# Mutating a nanobody against a MoaD/ThiS family protein

The target is a MoaD/ThiS family protein from Bacillota, possibly just one domain of it.

Target sequence: MNITVKLYSVFRLEYDNYNSYNGEKGLKVDLDRNSTILDLLRMLKIDPQRVSLVRVNERIVKDYNSILSSGDTIELFPFFGGG

Starting nanobody, numbered sequentially along the chain: QVQLVESGGGPVEAGGSLRLSCAASGRFASNYNRAWFRQAPGKEREFLSVLYSRSGSPSIADSVKGRFTMSRDPAKITVYLQMNGLKPEDTAVYYCAAIVAVDDEYHDNEGAYIDWGQGTQVTVSS

The two are predicted to dock like this:
């Protein structure tokens, strides 16, 4: 299934430092059926403890075992020191 | 996370052929898209090809199109780079790399790749 991932703050900077992707479009990622938010974080090599907030289709989702659907837009916000 | 191991490099005469292998292990080993890069001495890494795991479709750099092809085993654990018509200019360390993005806009950017193999040396003699 295809999803779009948008990386914010230091997550975006870490990715942008290594590639020229268009941050407004997000990153197109292909996942297996029944993949969860946690599976996505592992594929991106993002430590779940660094994630402050996840939105799926503009709604906050707190359960990282939530299953994603094709066409979902996932927004990842890090914990920001002092932030 | 994926561990990548290249093999099949070595010396070869100009005009000859080699087949490189990249074996993946670890969680999601069959899910990552795999690519080949090379680095000649004193040069930057050069993108050669990527194989998108779900479609099985390759994208091959213009500089090697017609000479290099990419394939994989049925289990999607190992990808191959078939190199034909080798020239001394093909002498380099060849790297396998893993990427999660499916967009062609990122495939030739080494910074988009999250895991890399150790490399295998190819030396083409005249």
């Amino acid at each position: 299934m295809n999803i779009t991932v948008k990386l914010y703050s230091v997550f975006r900077l870490e990715y942008d430092n290594y590639n020229s992707y268009n941050g407004e479009k997000g990153l197109k990622v292909d996942l297996d059926r029944n993949s969860t938010i946690l599976d996505l974080l592992r594929m991106l090599k993002i430590d779940p403890q660094r994630v402050s907030l996840v939105r799926v289709n503009e709604r906050i989702v707190k359960d990282y075992n939530s299953i994603l659907s094709s066409g979902d837009t996932i927004e990842l916000f890090p914990f920001f020191g002092g932030g | 996370q994926v561990q990548l191991v290249e093999s099949g490099g070595g010396p070869v005469e100009a005009g000859g052929s080699l087949r490189l292998s990249c074996a993946a292990s670890g969680r999601f080993a069959s899910n990552y898209n795999r690519a080949w890069f090379r680095q000649a001495p004193g040069k930057e890494r050069e993108f050669l090809s990527v194989l998108y795991s779900r479609s099985g479709s390759p994208s091959i750099a213009d500089s090697v199109k017609g000479r290099f092809t990419m394939s994989r085993d049925p289990a999607k654990i190992t990808v191959y780079l078939q190199m034909n018509g080798l020239k001394p200019e093909d002498t380099a360390v060849y790297y396998c790399a893993a990427i999660v993005a499916v967009d062609d806009e990122y495939h030739d950017n080494e910074g988009a790749y999250i895991d890399w193999g150790q490399g295998t040396q190819v030396t083409v003699s005249s």

Every structure and outcome here is a computer model's prediction of the interface, and none comes from a lab measurement.

## 1. Y32W

The binder's Y32, in CDR1, rests against M43 on a target helix. Swapping it for tryptophan is predicted to impair binding, and the mutant has no reliable docked position. The larger ring may not fit beside the methionine. The starting design remains the reference, the best design so far.

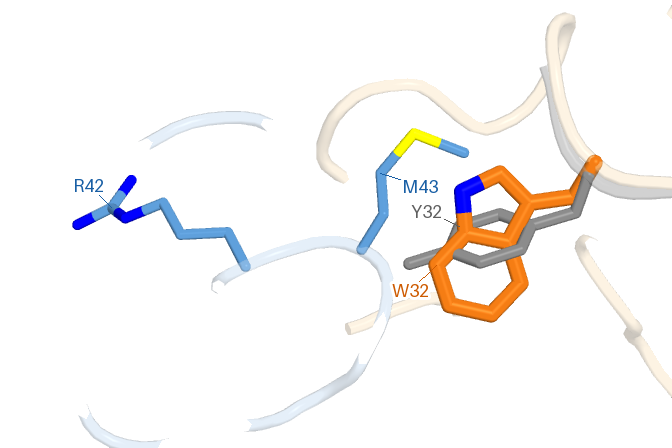
Y32W overlaid on the earlier pose near R42 and M43, with the old side chain in gray, the new one in orange and target residues in blue. Dashes in these pictures mark polar contacts in a single prediction; the description keeps to bonds found in a majority of the models.

## 2. Y106F

In CDR3, Y106 lies against the target's S20, Y21 and L27 and hydrogen-bonds to the backbone of its N22. Phenylalanine scores below the reference, with no dependable pose. Only the hydroxyl has been removed, which suggests that this polar tip helps seat the loop.

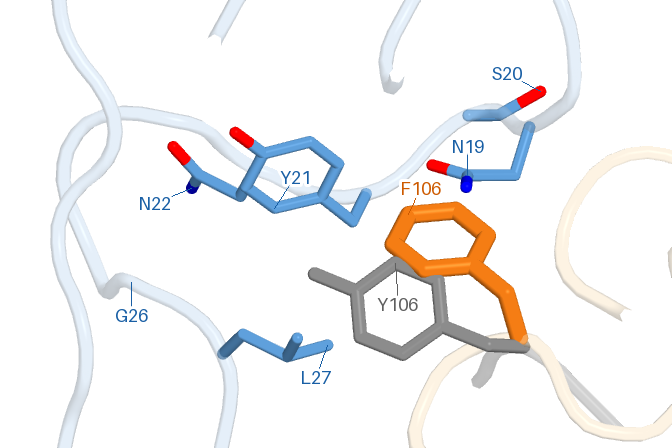
Y106F overlaid on the earlier pose, among target residues S20, Y21, N22 and L27.

## 3. N31Y

N31 in CDR1 makes a hydrogen bond to D32 in a target loop. Tyrosine here is a predicted loss, and the binder's placement becomes uncertain. A bulky ring is probably a poor substitute for a compact amide at this spot.

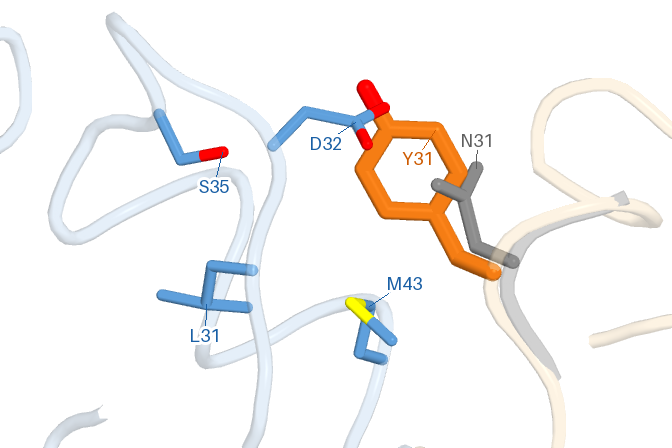
N31Y overlaid on the earlier pose, near target residues L31, D32, S35 and M43.

## 4. F28Q + I114L

F28 in CDR1 leans on the target's D39 and M43. I114 in CDR3 touches the target's K45 and hydrogen-bonds to it through the binder's backbone. The double mutant is expected to be a stronger binder and becomes the reference.

The pose shifts. Q28 keeps the contact with target M43, adds L31 and D32, and hydrogen-bonds to D32 and S35. L114 still touches K45, without the backbone bond. The binder's N31 settles against target D30 and L31, while its V102 lets go of target K28. Glutamine plausibly suits this polar loop better than phenylalanine, though neither mutation can be credited alone.

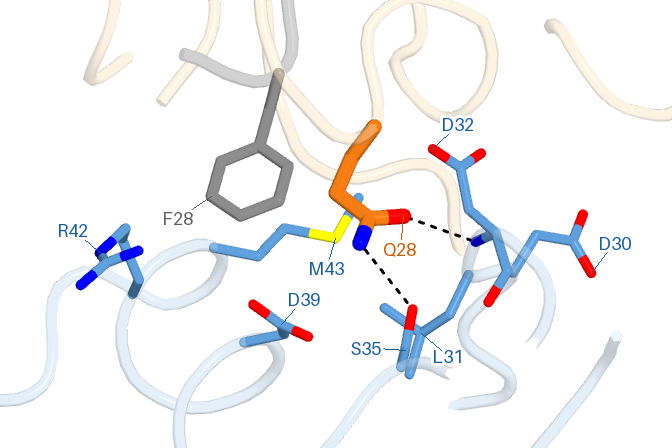
F28Q with target residues including L31, D32, S35, D39 and M43.

## 5. N31S

The binder's N31 now lies along target D30 and L31 while still bonding to D32. Shortening it to serine is predicted to weaken binding, so asparagine stays. S31 hydrogen-bonds to D32, including its backbone, but no longer leans on D30 or L31, and the binder's Q28 drifts toward target D39. Serine seems to supply the polarity without filling the space.

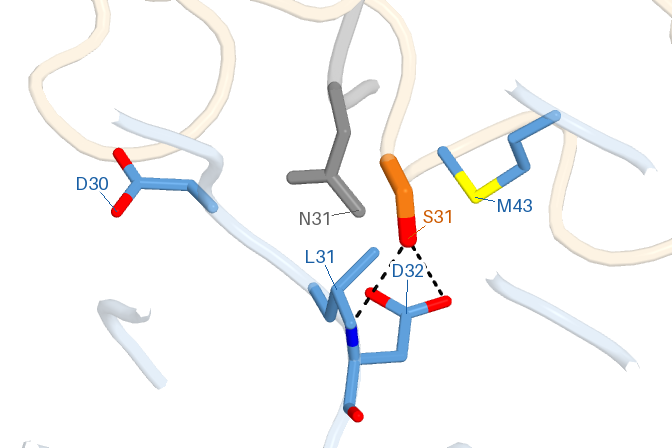
N31S beside target residues D30, L31, D32 and M43.

## 6. I99V

I99 in CDR3 only grazes the target's N19. Valine scores level with the reference and is not adopted. It makes no lasting contact with the target, so the missing carbon probably contributed little.

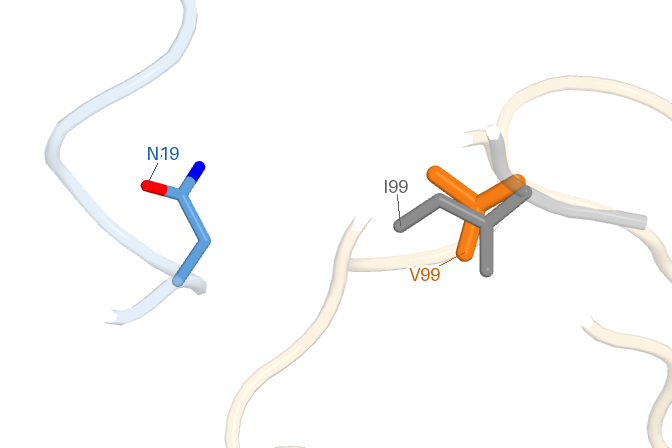
I99V near target residue N19.

## 7. H107R

H107, also in CDR3, brushes the same target residue, N19. Arginine brings a predicted gain, and this mutant takes over as the reference.

R107 itself has no consistent partner on the target. Instead the pose moves: the binder's Q1 forms a backbone-to-backbone hydrogen bond with target R42, and its Q28 trades some contacts with target L31 and D32 for a hydrogen bond to D39. The effect looks indirect, and the contacts do not show how arginine produces it.

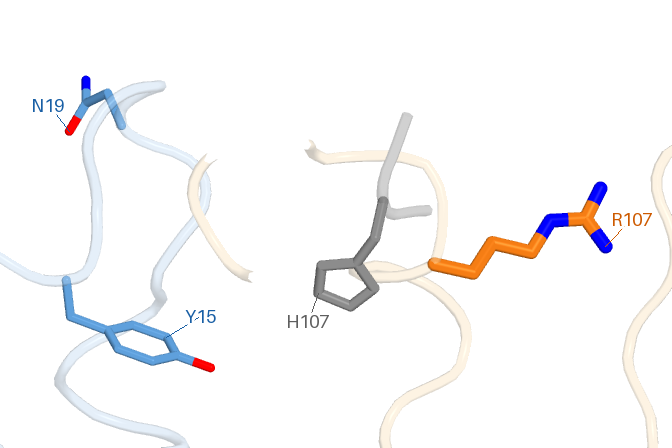
H107R near target residues Y15 and N19.

## 8. Y106I

In the current reference, the binder's Y106 still covers target S20, Y21 and L27. The isoleucine mutant is expected to be a weaker binder. I106 leaves that patch for target Y18, and the binder's Q1 loses its bond to R42. A short, branched side chain apparently cannot replace the flat ring.

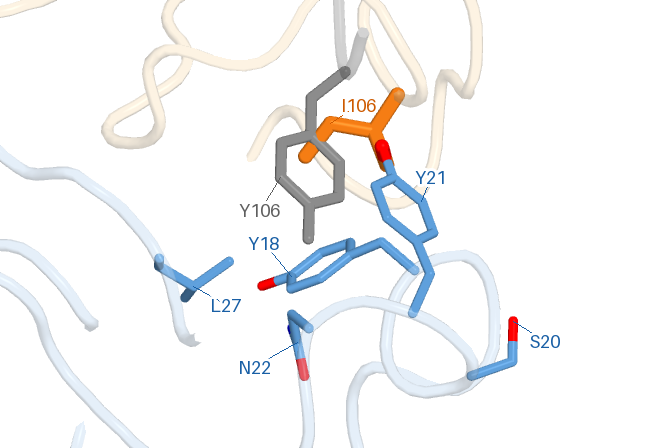
Y106I with target residues Y18, S20, Y21, N22 and L27.

## 9. G111D

G111 in CDR3 makes only glancing contact with the target's Y18. Aspartate scores below the reference, although it picks up a contact with target N17. The loop may need glycine's flexibility, or the new charge may be unwelcome near the target's D16. The contacts do not settle the question.

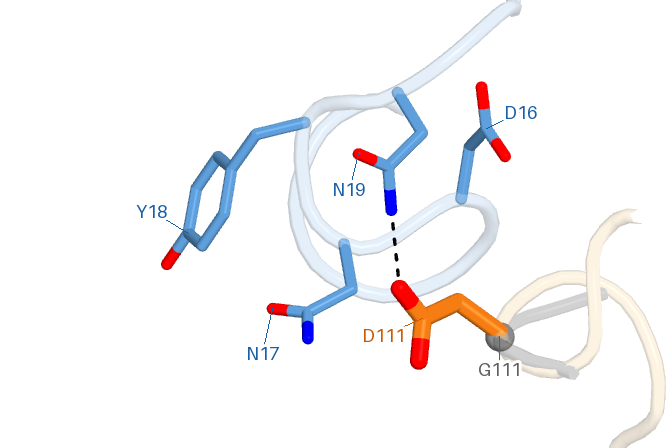
G111D beside target residues D16, N17, Y18 and N19.

## 10. N31Y + D115E

Here the binder's N31 touches target L31, D32 and M43 and bonds to the D32 backbone, while D115 in CDR3 forms a salt bridge with target K45. Changing both is predicted to impair binding.

E115 preserves the salt bridge, and Y31 bonds to D32 but gives up M43. The binder's Q1 and S30 also lose hydrogen bonds. Tyrosine is the likelier culprit, given mutant 3, but glutamate has not been tested alone.

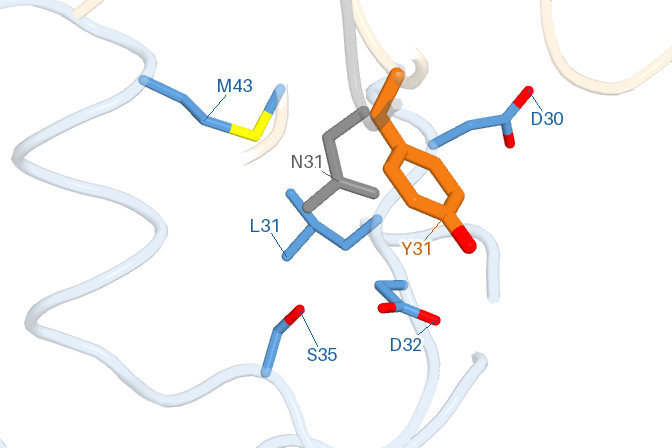
N31Y among target residues D30, L31, D32, S35 and M43.

## 11. E105D + N109Y

Both positions are in CDR3. E105 forms a salt bridge with target K25, and N109 sits against target Y18 while hydrogen-bonding to S20. The pair gives a predicted loss. Neither new side chain keeps a stable hold on the target. Aspartate may be too short to reach the lysine and tyrosine too large for asparagine's place, but their effects cannot be separated.

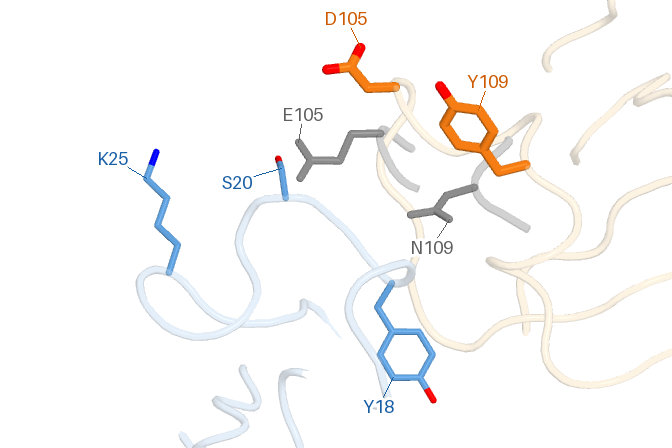
E105D and N109Y with target residues Y18, S20 and K25.

## 12. Y106Q

Glutamine replaces the binder's Y106, whose ring spans target S20, Y21 and L27. The mutant scores below the reference. Q106 retains only S20. Elsewhere, the binder's R54 loses its salt bridge to target D30, and its D103 leaves target K28. Together with the phenylalanine and isoleucine results, this suggests that the position benefits from both a ring and a polar tip.

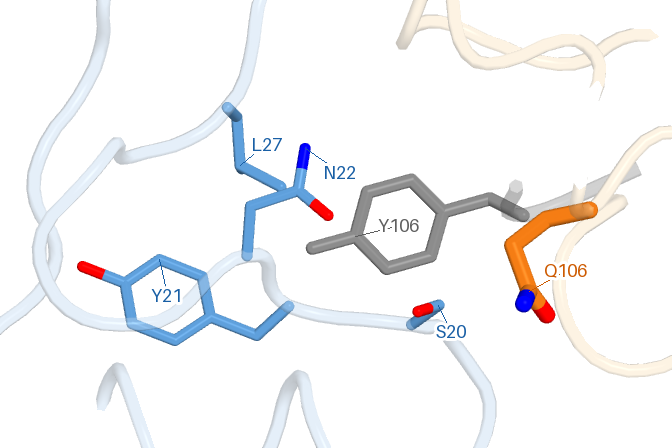
Y106Q with target residues S20, Y21, N22 and L27.

## 13. V102Y

V102 in CDR3 is back against K28 on a target strand in this reference, with a hydrogen bond joining their backbones. Tyrosine is expected to make a weaker binder. Y102 still touches K28 and adds a hydrogen bond to target D30, but the backbone pairing disappears. Valine favors an extended backbone and may suit the strand better.

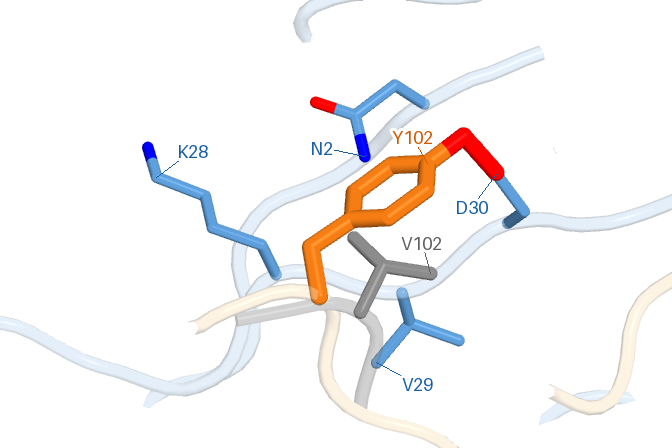
V102Y beside target residues N2, K28, V29 and D30.

## 14. Y52N + I99L

Neither Y52 in CDR2 nor I99 in CDR3 is in regular contact with the target. Mutating them together is predicted to improve binding, and the result is the new reference.

N52 and L99 stay off the target too. The binder's Q28 returns from target D39 to L31 and the D32 backbone, and its Q1 now rests against target R42 without the hydrogen bond. The mutations may alter how the loops are supported, but the contacts explain neither the gain nor which one matters.

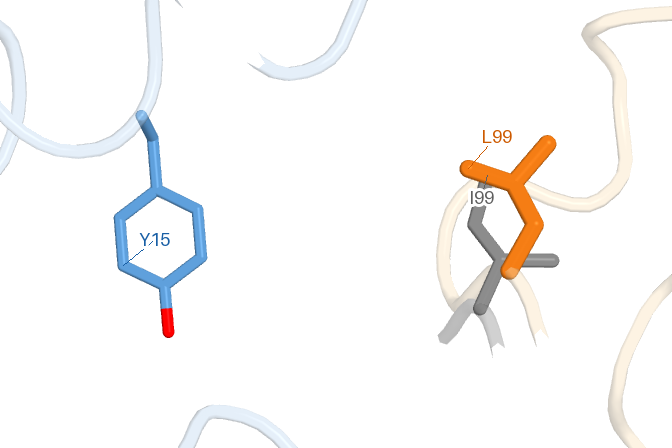
I99L near target residue Y15.

## 15. R54P + A101V

R54 in CDR2 lies against target D30 and forms a salt bridge with it. A101 in CDR3 skims target L27 and K28. This combination is a large predicted loss, with no credible pose. Proline removes the positive charge and constrains the backbone, while valine could crowd the target strand. Either or both might be responsible.

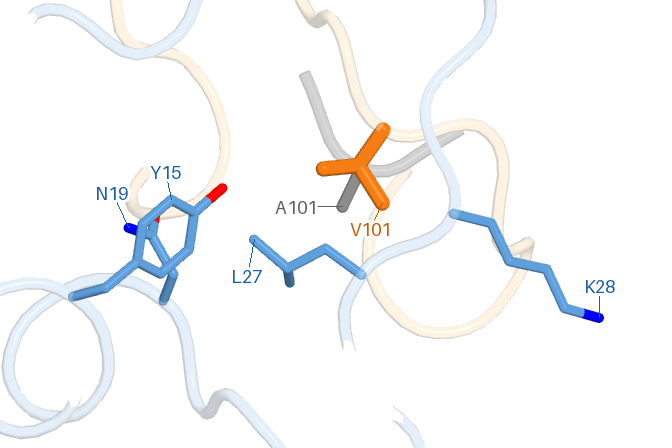
A101V near target residues Y15, N19, L27 and K28.

## 16. R107N + L114I

The binder's R107 has no steady partner, whereas its L114 nestles against target Y15, L44 and K45. The predicted outcome is essentially a tie, and the reference stands.

N107 hydrogen-bonds to the backbone of target Y18. I114 loses Y15, keeps L44 and K45, and restores the backbone bond to K45. These trades may cancel out, and they suggest that neither arginine nor leucine is indispensable here.

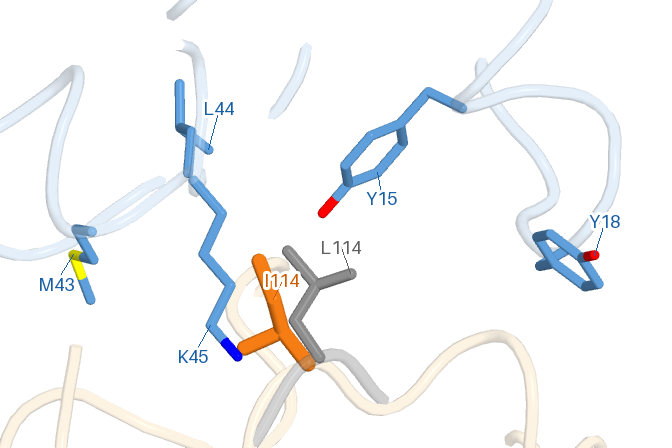
L114I among target residues Y15, Y18, M43, L44 and K45.

## 17. V102Y

This mutation now meets a reference in which the binder's V102 touches both target K28 and D30 and pairs with the K28 backbone. Once more it is predicted to impair binding.

This time Y102 preserves the backbone bond and even adds target V29. Loss of that bond therefore cannot explain both tyrosine results. The ring may simply be too bulky here, though the contacts reveal no clear cause.

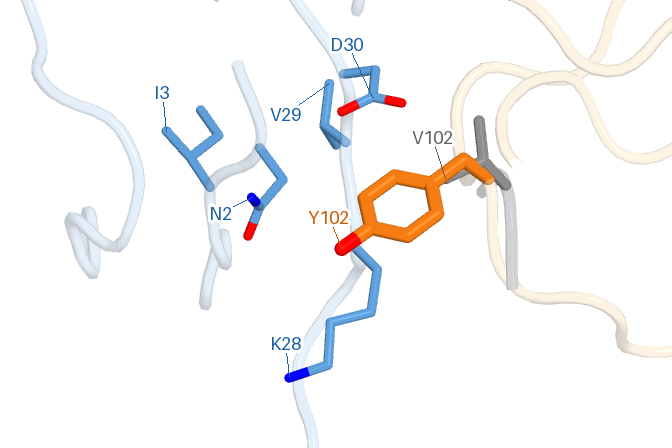
V102Y alongside target residues N2, I3, K28, V29 and D30.

## 18. D104E + L114A

D104 in CDR3 has no persistent target contact, while L114 fills the space by target Y15, L44 and K45. The double mutant scores far below the reference and cannot be placed with confidence. Alanine would leave much of that greasy patch uncovered, a plausible cause, although D104E may contribute as well.

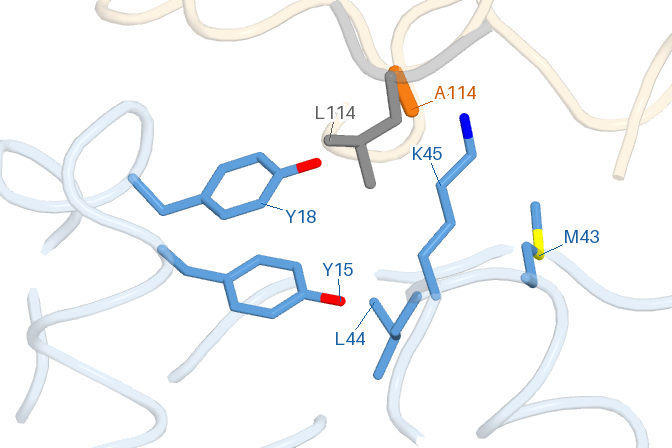
L114A with target residues Y15, Y18, M43, L44 and K45.

## What this target wants

The best design is mutant 14, carrying F28Q + Y52N + I99L + H107R + I114L. It is predicted to bind far better than the starting nanobody, with moderate confidence in the modelled interface.

Final sequence: QVQLVESGGGPVEAGGSLRLSCAASGRQASNYNRAWFRQAPGKEREFLSVLNSRSGSPSIADSVKGRFTMSRDPAKITVYLQMNGLKPEDTAVYYCAALVAVDDEYRDNEGAYLDWGQGTQVTVSS

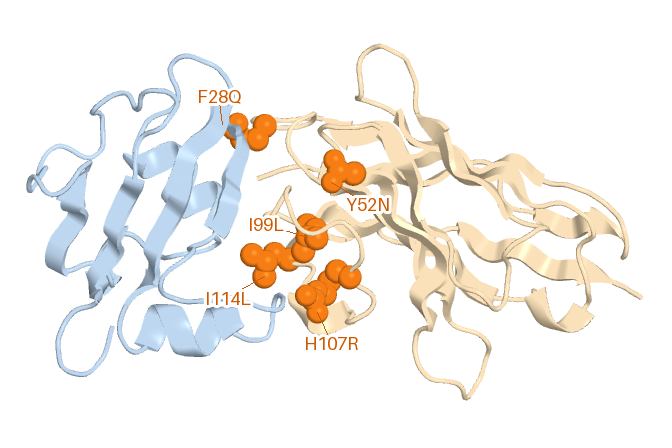
The final complex, with the target in pale blue, the binder in pale orange and the side chains changed from the start as orange spheres.

Around the target's D32 and S35, the predictions favor amides in CDR1: glutamine at binder position 28, which arrived alongside I114L, and asparagine at 31. The neighboring M43 is covered by the binder's Q28, Y32 and V100.

Along the target's K28 to D30 strand, they favor compact valine at binder position 102, which pairs with the K28 backbone. By target L44 and K45, binder position 114 seems to want a sizeable aliphatic side chain, either leucine or isoleucine. Opposite charges complete the modelled interface: binder R27 with target D39, R54 with D30, and D115 with K45, though none was changed in isolation.

The predictions also favor keeping the binder's Y106, which outscores every replacement tried even though it is not among the final design's main contacts. Positions with little direct contact deserve attention too, since changes at 107, and at 52 and 99 together, gave predicted gains.

They argue against larger rings at binder positions 31, 32 and 102, serine at 31 and aspartate at 111. Also disfavored is E105D + N109Y, and the steepest predicted losses come from R54P + A101V and D104E + L114A, which remove the salt bridge to target D30 and the leucine beside target L44, respectively.